Side-chain swaps in a nanobody against an Anaerobacillus sulfurtransferase

The target was a sulfurtransferase from Anaerobacillus, or possibly one domain of it. Its binding site combined helices with neighbouring loops, offering both hydrophobic side chains and backbone groups available for hydrogen bonding.

Target sequence: MNIILISTLILCLFYLYQRYFPIWYVPNMDGVNVNSGNHIVYLDVRDYQDASHNPVQGAFNLPYAYLKRHHDQISSCQVVVVASDPVLKNLSIRFLKGHGFKVVGYQLIK

Starting nanobody sequence: EVQLVESGGGLVQPGGSLRLSCAASGFTFEDYNMSWVRQAPGKGLEWIGRILFYGATNYNPSLKSLVTISRDNSKNTLYLQMNSLRAEDTATYYCARERIGGYYSLDGIDIWGQGTTVTVSS

Predicted structure:
């Protein structure tokens, strides 16, 4: 019983951390195009419907739900995250940094 | 061994239609974005379009009305349907595999097929 309760609490804390804890060293790059001699991939993690309705020029749409399966296909280790909201941004940045990517910045696009 | 083998090329009359096939082997086809590229004799490479692993398509705007890209993941096969063909569509057509982040049409291509020749002539 106590093991199940402790495990549930740990999962809840991890859930909250991944979504809400601030990421201070990844700058907001709204309206900035950064191609400073590096191969930087603009990765649009919004759902397909949102990305197709309001496309971001030069960003490749790979919805967050597909990151776990497809992150190995990203052609550069340096990415800019395009997301619809701070929670999606936080989840995506943490996933990518945990899988060896350098997240140079993010953009929030509705 | 990763391979892409195109087929279905040949001679077709103006106004005709043709479907090209690309047989993929050596990788998990359903997980990859795929594209078609063509090269007319004496010309540069022209990107035709792509189909993403989840089924969405992007086309070269100048060709969008003439072509349809599809895939059959159960057969590991990519298709290019071309309609209303004209003499300027005479080219070698290449199947290609893309990585994610090739923002320009050709930059993301990591594997090329051998190509199949389409000739549109009266």
């Amino acid at each position: 019983m106590n093991i199940i309760l402790i495990s549930t609490l740990i999962l809840c804390l991890f859930y909250l951390y991944q979504r809400y804890f601030p990421i201070w060293y990844v700058p907001n790059m709204d309206g900035v195009n950064v191609n400073s001699g590096n191969h930087i991939v603009y990765l649009d993690v919004r759902d397909y419907q949102d990305a197709s309705h309001n496309p971001v020029q030069g960003a490749f749409n790979l919805p967050y739900a597909y990151l776990k399966r497809h992150h190995d296909q990203i052609s550069s280790c340096q990415v800019v995250v395009v997301a619809s909201d701070p929670v999606l941004k936080n989840l995506s940045i943490r996933f990518l940094k945990g899988h060896g990517f350098k997240v140079v910045g993010y953009q929030l696009i509705k | 061994e990763v391979q892409l083998v195109e087929s279905g090329g040949g001679l077709v009359q103006p106004g005709g239609s043709l479907r090209l096939s690309c047989a993929a082997s050596g990788f998990t086809f359903e997980d990859y974005n795929m594209s078609w590229v063509r090269q007319a004799p004496g010309k540069g490479l022209e990107w035709i379009g792509r189909i993403l692993f989840y089924g969405a398509t992007n086309y070269n705007p100048s060709l969008k009305s003439l072509v349809t890209i599809s895939r059959d993941n159960s057969k590991n096969t990519l298709y290019l349907q071309m309609n209303s063909l004209r003499a300027e569509d005479t080219a070698t057509y290449y199947c290609a595999r893309e990585r994610i982040g090739g923002y320009y049409s050709l930059d993301g291509i990591d594997i090329w097929g051998q190509g199949t020749t389409v000739t549109v002539s009266s």

All structures and binding outcomes here were computed, and none was measured.

At the start, the binder's CDR1 loop met target R69, H70 and Q73. CDR2 reached target Y48, F60 to L62, Y66 and H70, while CDR3 lay against target G58, F60, L62 and Q73 to S75. Each round began from the working design, meaning the best variant so far, and all swaps were in the binder.

1. R99K changed a CDR3 arginine that rested against target Q73 and S75 and hydrogen-bonded to the backbone of target I74. Predicted binding afterwards was about the same, and the arginine stayed. The lysine had no lasting contact and the binder sat differently, so the tie did not show that the two residues did the same job.

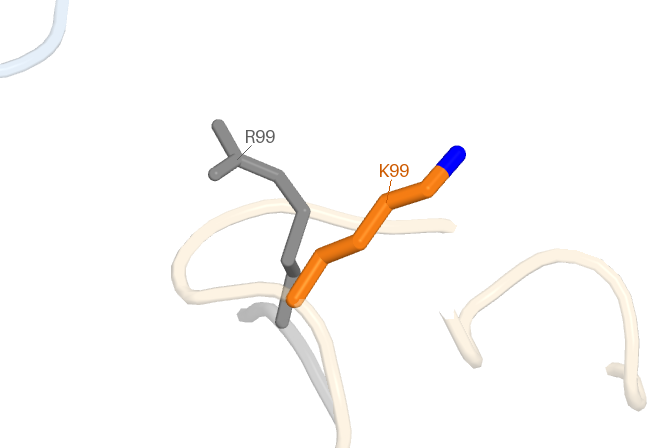
R99K with the old binder laid onto the new pose, old side chain gray and new orange, with no target residue (otherwise blue) near enough to draw. Each close-up shows one of several predicted models, with close polar atoms joined by dashes; the description keeps to bonds found in a majority of the models.

2. R99F put an aromatic ring in place of that arginine beside target Q73 to S75. The predicted affinity was far lower. No reliable binding arrangement emerged, though a rigid, bulky ring may have suited this polar stretch poorly.

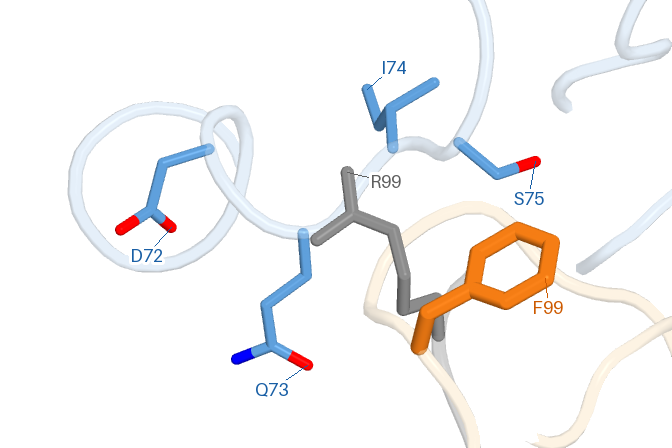
R99F laid onto the earlier pose, beside target D72, Q73, I74 and S75.

3. N33H+I100L changed a CDR1 asparagine that grazed target F60 and Q73, and a CDR3 isoleucine nestled against target F60, L62, Q73 and I74, its backbone bonded to target Q73 and S75. The modelled outcome was a large loss of binding. The binder could not be placed with confidence. Leucine's different branching may have spoiled the fit, but the histidine could also have been responsible.

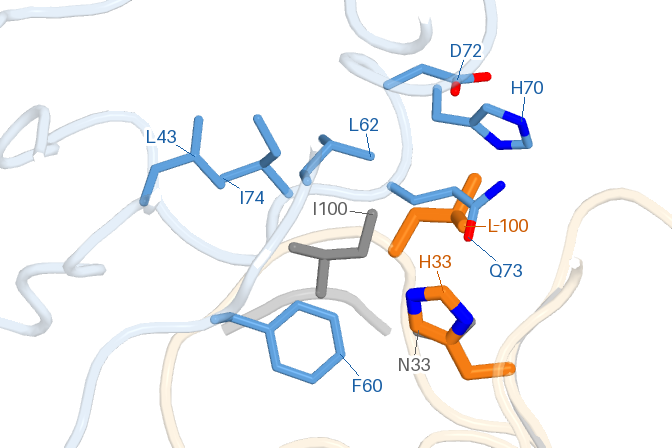
N33H+I100L laid onto the earlier pose, near target F60, L62, Q73 and I74.

4. R99E+I100T replaced both CDR3 residues lying along target Q73 to S75. Binding was predicted to be greatly diminished. There was no trustworthy pose to inspect. Reversing the charge at 99, putting a smaller polar group against the hydrophobic patch at 100, or both could have caused this.

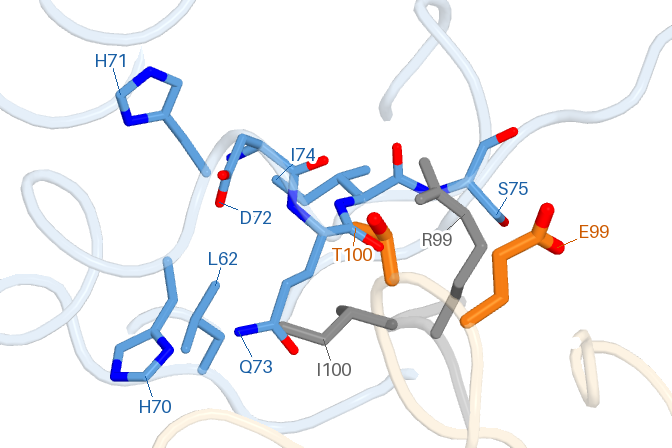
R99E+I100T laid onto the earlier pose, near target L62 and H70 to S75.

5. A56P changed a CDR2 alanine that leaned on target Y48. Computed affinity stood above that of the working design, and the swap was carried forward. Proline kept that contact, while binder E30 lost its salt bridge to target R69. The contacts did not explain the gain, but proline's restricted backbone may have steadied the loop.

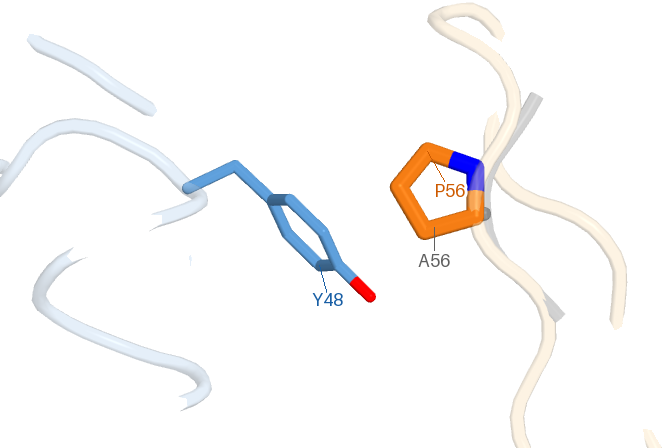
A56P beside target Y48.

6. D31Q+Y54W altered CDR1 and CDR2. The aspartate had a salt bridge to target R69 and backbone hydrogen bonds to target H70 and Q73. The tyrosine touched target Y48, P63 and Y66 and hydrogen-bonded to target N61. Predicted binding was much weaker. Glutamine held no stable contact, and tryptophan only brushed target Y48 and Q49. Losing either set of interactions could have been costly.

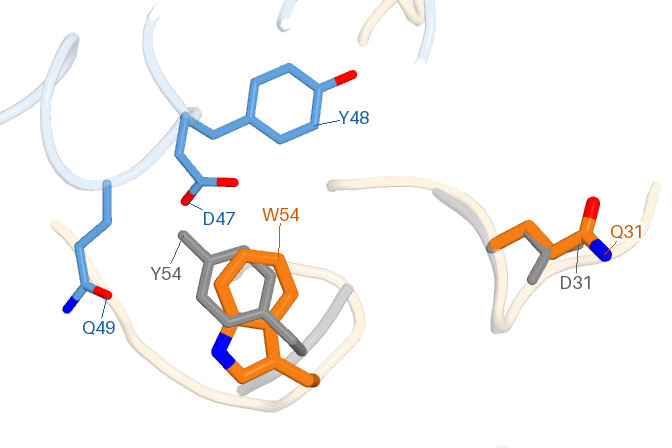
D31Q+Y54W with the old binder laid onto the new pose, showing target D47, Y48 and Q49.

7. L52H+S105P changed a CDR2 leucine resting on target F60 and a CDR3 serine with no regular target partner. The expected affinity was higher, and both swaps joined the working design. Histidine still met target F60, proline made no lasting contact, and binder Y103 picked up target V34. Ring-to-ring packing or a stiffer CDR3 might have helped, but the effects were not separated.

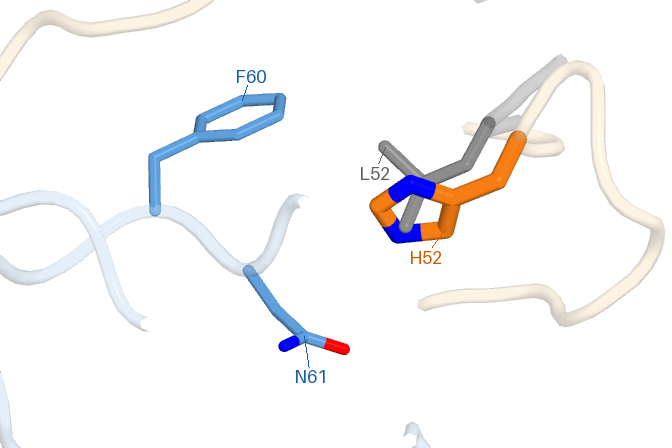
L52H beside target F60 and N61.

8. I100F enlarged the side chain facing target F60, L62, Q73 and I74. The computed outcome was a loss of binding. Phenylalanine kept those contacts and the backbone bonds, and binder R99 gained a contact with target Q73. However, binder R50 and H52 came off target F60, and binder Y54 lost its bond to the target N61 backbone. The larger ring probably crowded CDR2.

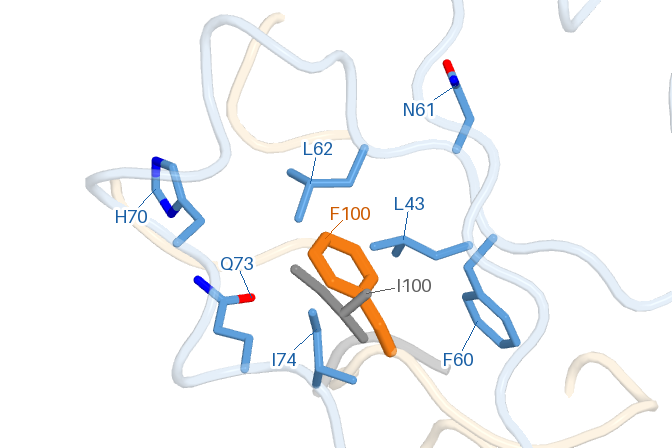
I100F among target L43, F60, L62, H70, Q73 and I74.

9. Y54H replaced the tyrosine that bonded to target N61 and lay against target Y48, P63 and Y66. Modelled binding was sharply diminished by it. Histidine touched and hydrogen-bonded to target Y48 alone, and binder Y103 and Y104 lost contacts at target V34, G58 and S36. The shorter side chain apparently could not reproduce tyrosine's hold on target N61.

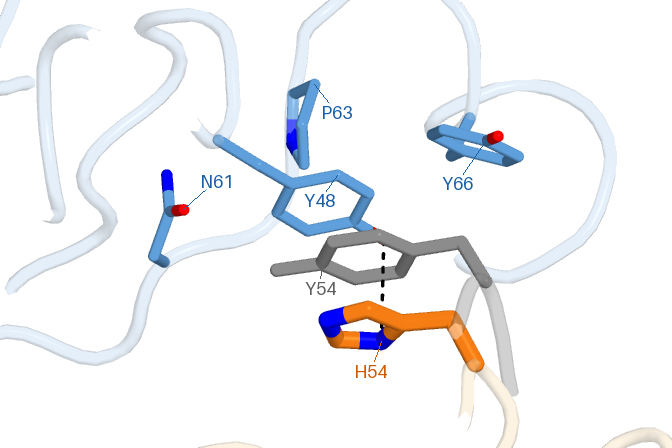
Y54H with target Y48, N61, P63 and Y66.

10. R99L replaced the arginine, which by now rested only on target S75. Predicted affinity stood roughly level with that of the working design, which was left unchanged. Leucine met target Q73 instead, while binder Y103 and Y104 gave up contacts around target V34 and S36. A positive charge at 99 therefore seemed dispensable.

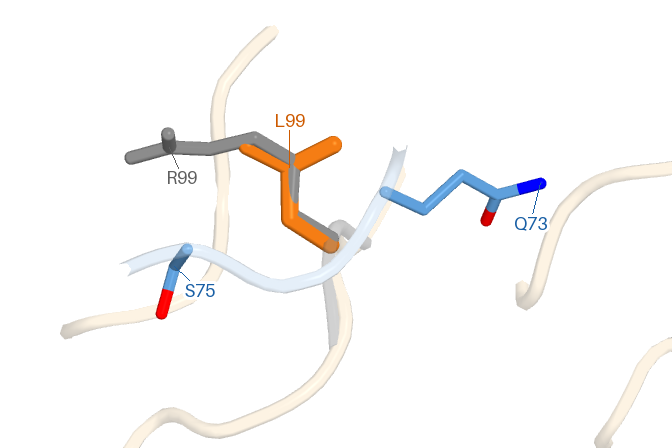
R99L beside target Q73 and S75.

11. E30H+Y54P changed a CDR1 glutamate that now only skimmed target R69, along with the tyrosine bonded to target N61. Binding was predicted to be much weaker. Histidine remained marginal, while proline touched target Y66 and made a backbone hydrogen bond to target Y48. Binder R99 and Y104 came away from target S75 and S36, respectively. The missing bonds to target N61 were a likely cause, consistent with round 9.

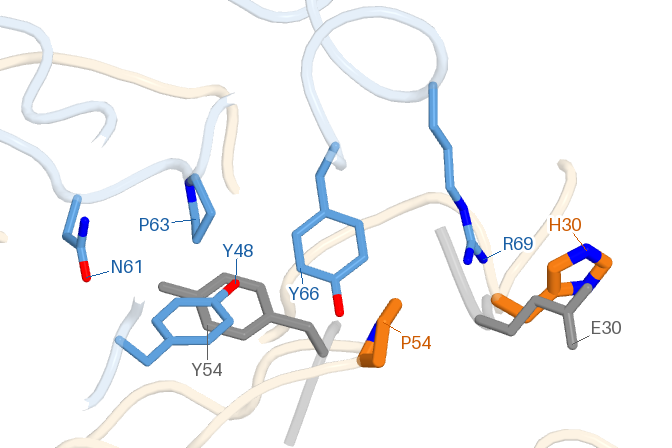
E30H+Y54P with target Y48, N61, P63, Y66 and R69.

12. D107Y+G108N changed two CDR3 residues that had no persistent contact with the target. The computed affinity was higher, and both were kept. Tyrosine settled against target N38 and asparagine hydrogen-bonded to it, although binder Y54 let go of target Y48 and binder Y103 of target V34. The added hold on this polar loop residue plausibly outweighed those losses, with neither swap tested alone.

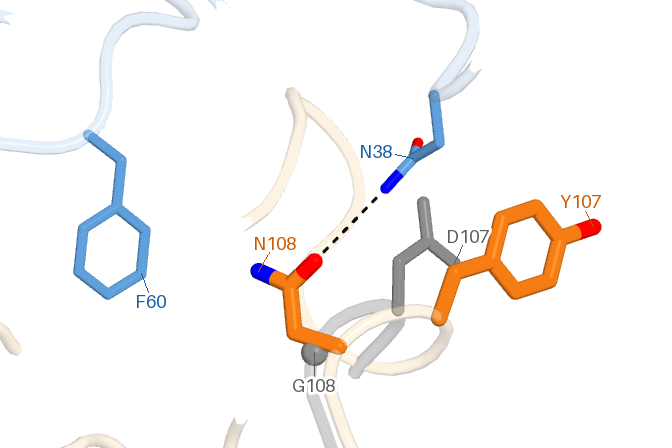
D107Y+G108N with target N38 and F60.

13. F53V+E98F changed a CDR2 phenylalanine set against target L62, Y66 and H70, and a CDR3 glutamate at the fringe of target F60 and Q73. The predicted outcome was a large loss of binding. No dependable placement was found. Valine may have left the aromatic patch underfilled, or the new ring at 98 may have disturbed CDR3.

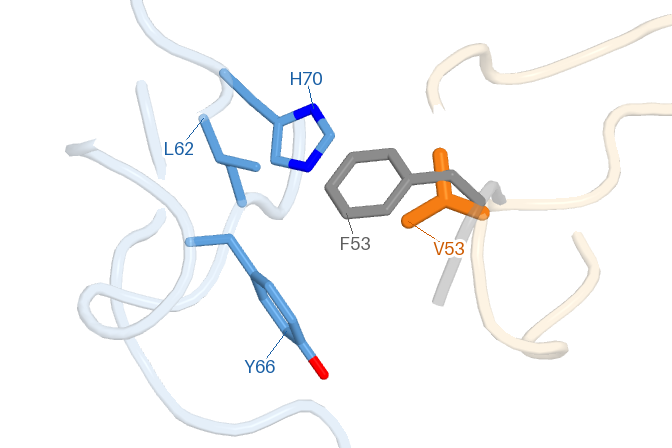
F53V laid onto the earlier pose, with target L62, Y66 and H70.

14. H52Y+R99Y replaced the residues touching target F60 and S75, respectively. Expected binding was greatly diminished by the pair. Each tyrosine kept its predecessor's partner, so the contacts offered no explanation. An aromatic ring at 99 was suspect after round 2, but extra bulk at 52 could also have mattered.

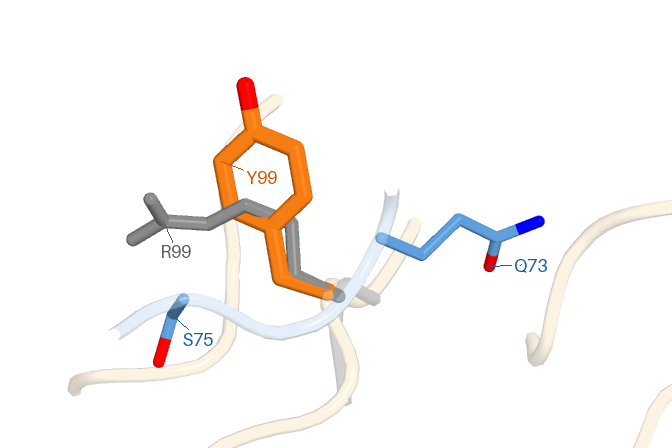
R99Y beside target Q73 and S75.

15. P56I+I100L changed the proline on target Y48 and the isoleucine against target F60, L62, Q73 and I74. Modelled affinity stood far below that of the working design. The binder's position was uncertain, as in round 3, which also included I100L. That cast suspicion on leucine, although removing the proline may have loosened CDR2 as well.

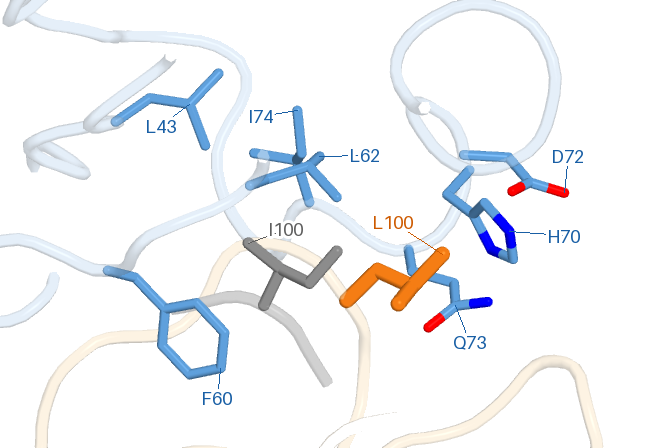
I100L laid onto the earlier pose, near target F60, L62, Q73 and I74.

16. Y54H+I100M changed the tyrosine at target N61, P63 and Y66 and the isoleucine at target F60, L62, Q73 and I74. Predicted binding was weaker. Histidine again engaged only target Y48, while methionine kept the backbone bonds but traded target I74 for H70. Binder G102 and Y103 gained backbone hydrogen bonds to target S75 and N38, while binder R50, P56 and Y103 lost packing against target F60, Y48 and G58, respectively. The new bonds may have softened the drop relative to round 9, but the working design had also changed since then.

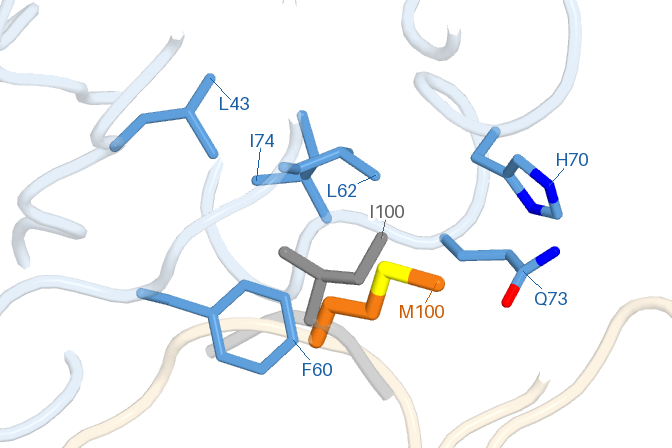
I100M among target L43, F60, L62, H70, Q73 and I74.

The best design overall came from round 12 and carried L52H+A56P+S105P+D107Y+G108N. Its predicted binding was far better than that of the start, with a confidently modelled interface.

Final nanobody sequence: EVQLVESGGGLVQPGGSLRLSCAASGFTFEDYNMSWVRQAPGKGLEWIGRIHFYGPTNYNPSLKSLVTISRDNSKNTLYLQMNSLRAEDTATYYCARERIGGYYPLYNIDIWGQGTTVTVSS

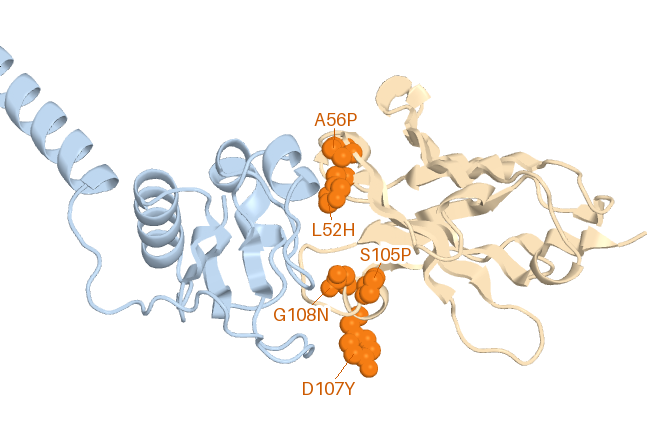
The whole final complex, with the target pale blue, the binder pale orange and side chains that differ from the start as orange spheres.

The predictions favored a binder centred on I100, F53 and Y54. Isoleucine at 100 fitted against target F60, L62 and I74 while its backbone paired with target Q73 and S75. Phenylalanine at 53 covered target L62, Y66 and H70, and tyrosine at 54 combined ring packing with hydrogen bonds to target N61. Around these, the favored design had aspartate at 31 facing target R69, histidine at 52 on target F60, prolines at 56 and 105, and tyrosine and asparagine at 107 and 108 reaching target N38. Of the retained swaps, only A56P was shown to help the prediction by itself.

The predictions argued against replacing binder Y54 and against phenylalanine at 99 or 100, although position 99 tolerated lysine and leucine. Every variant that replaced binder D31, F53 or I100 also fared worse, but apart from I100F, that evidence came from paired swaps.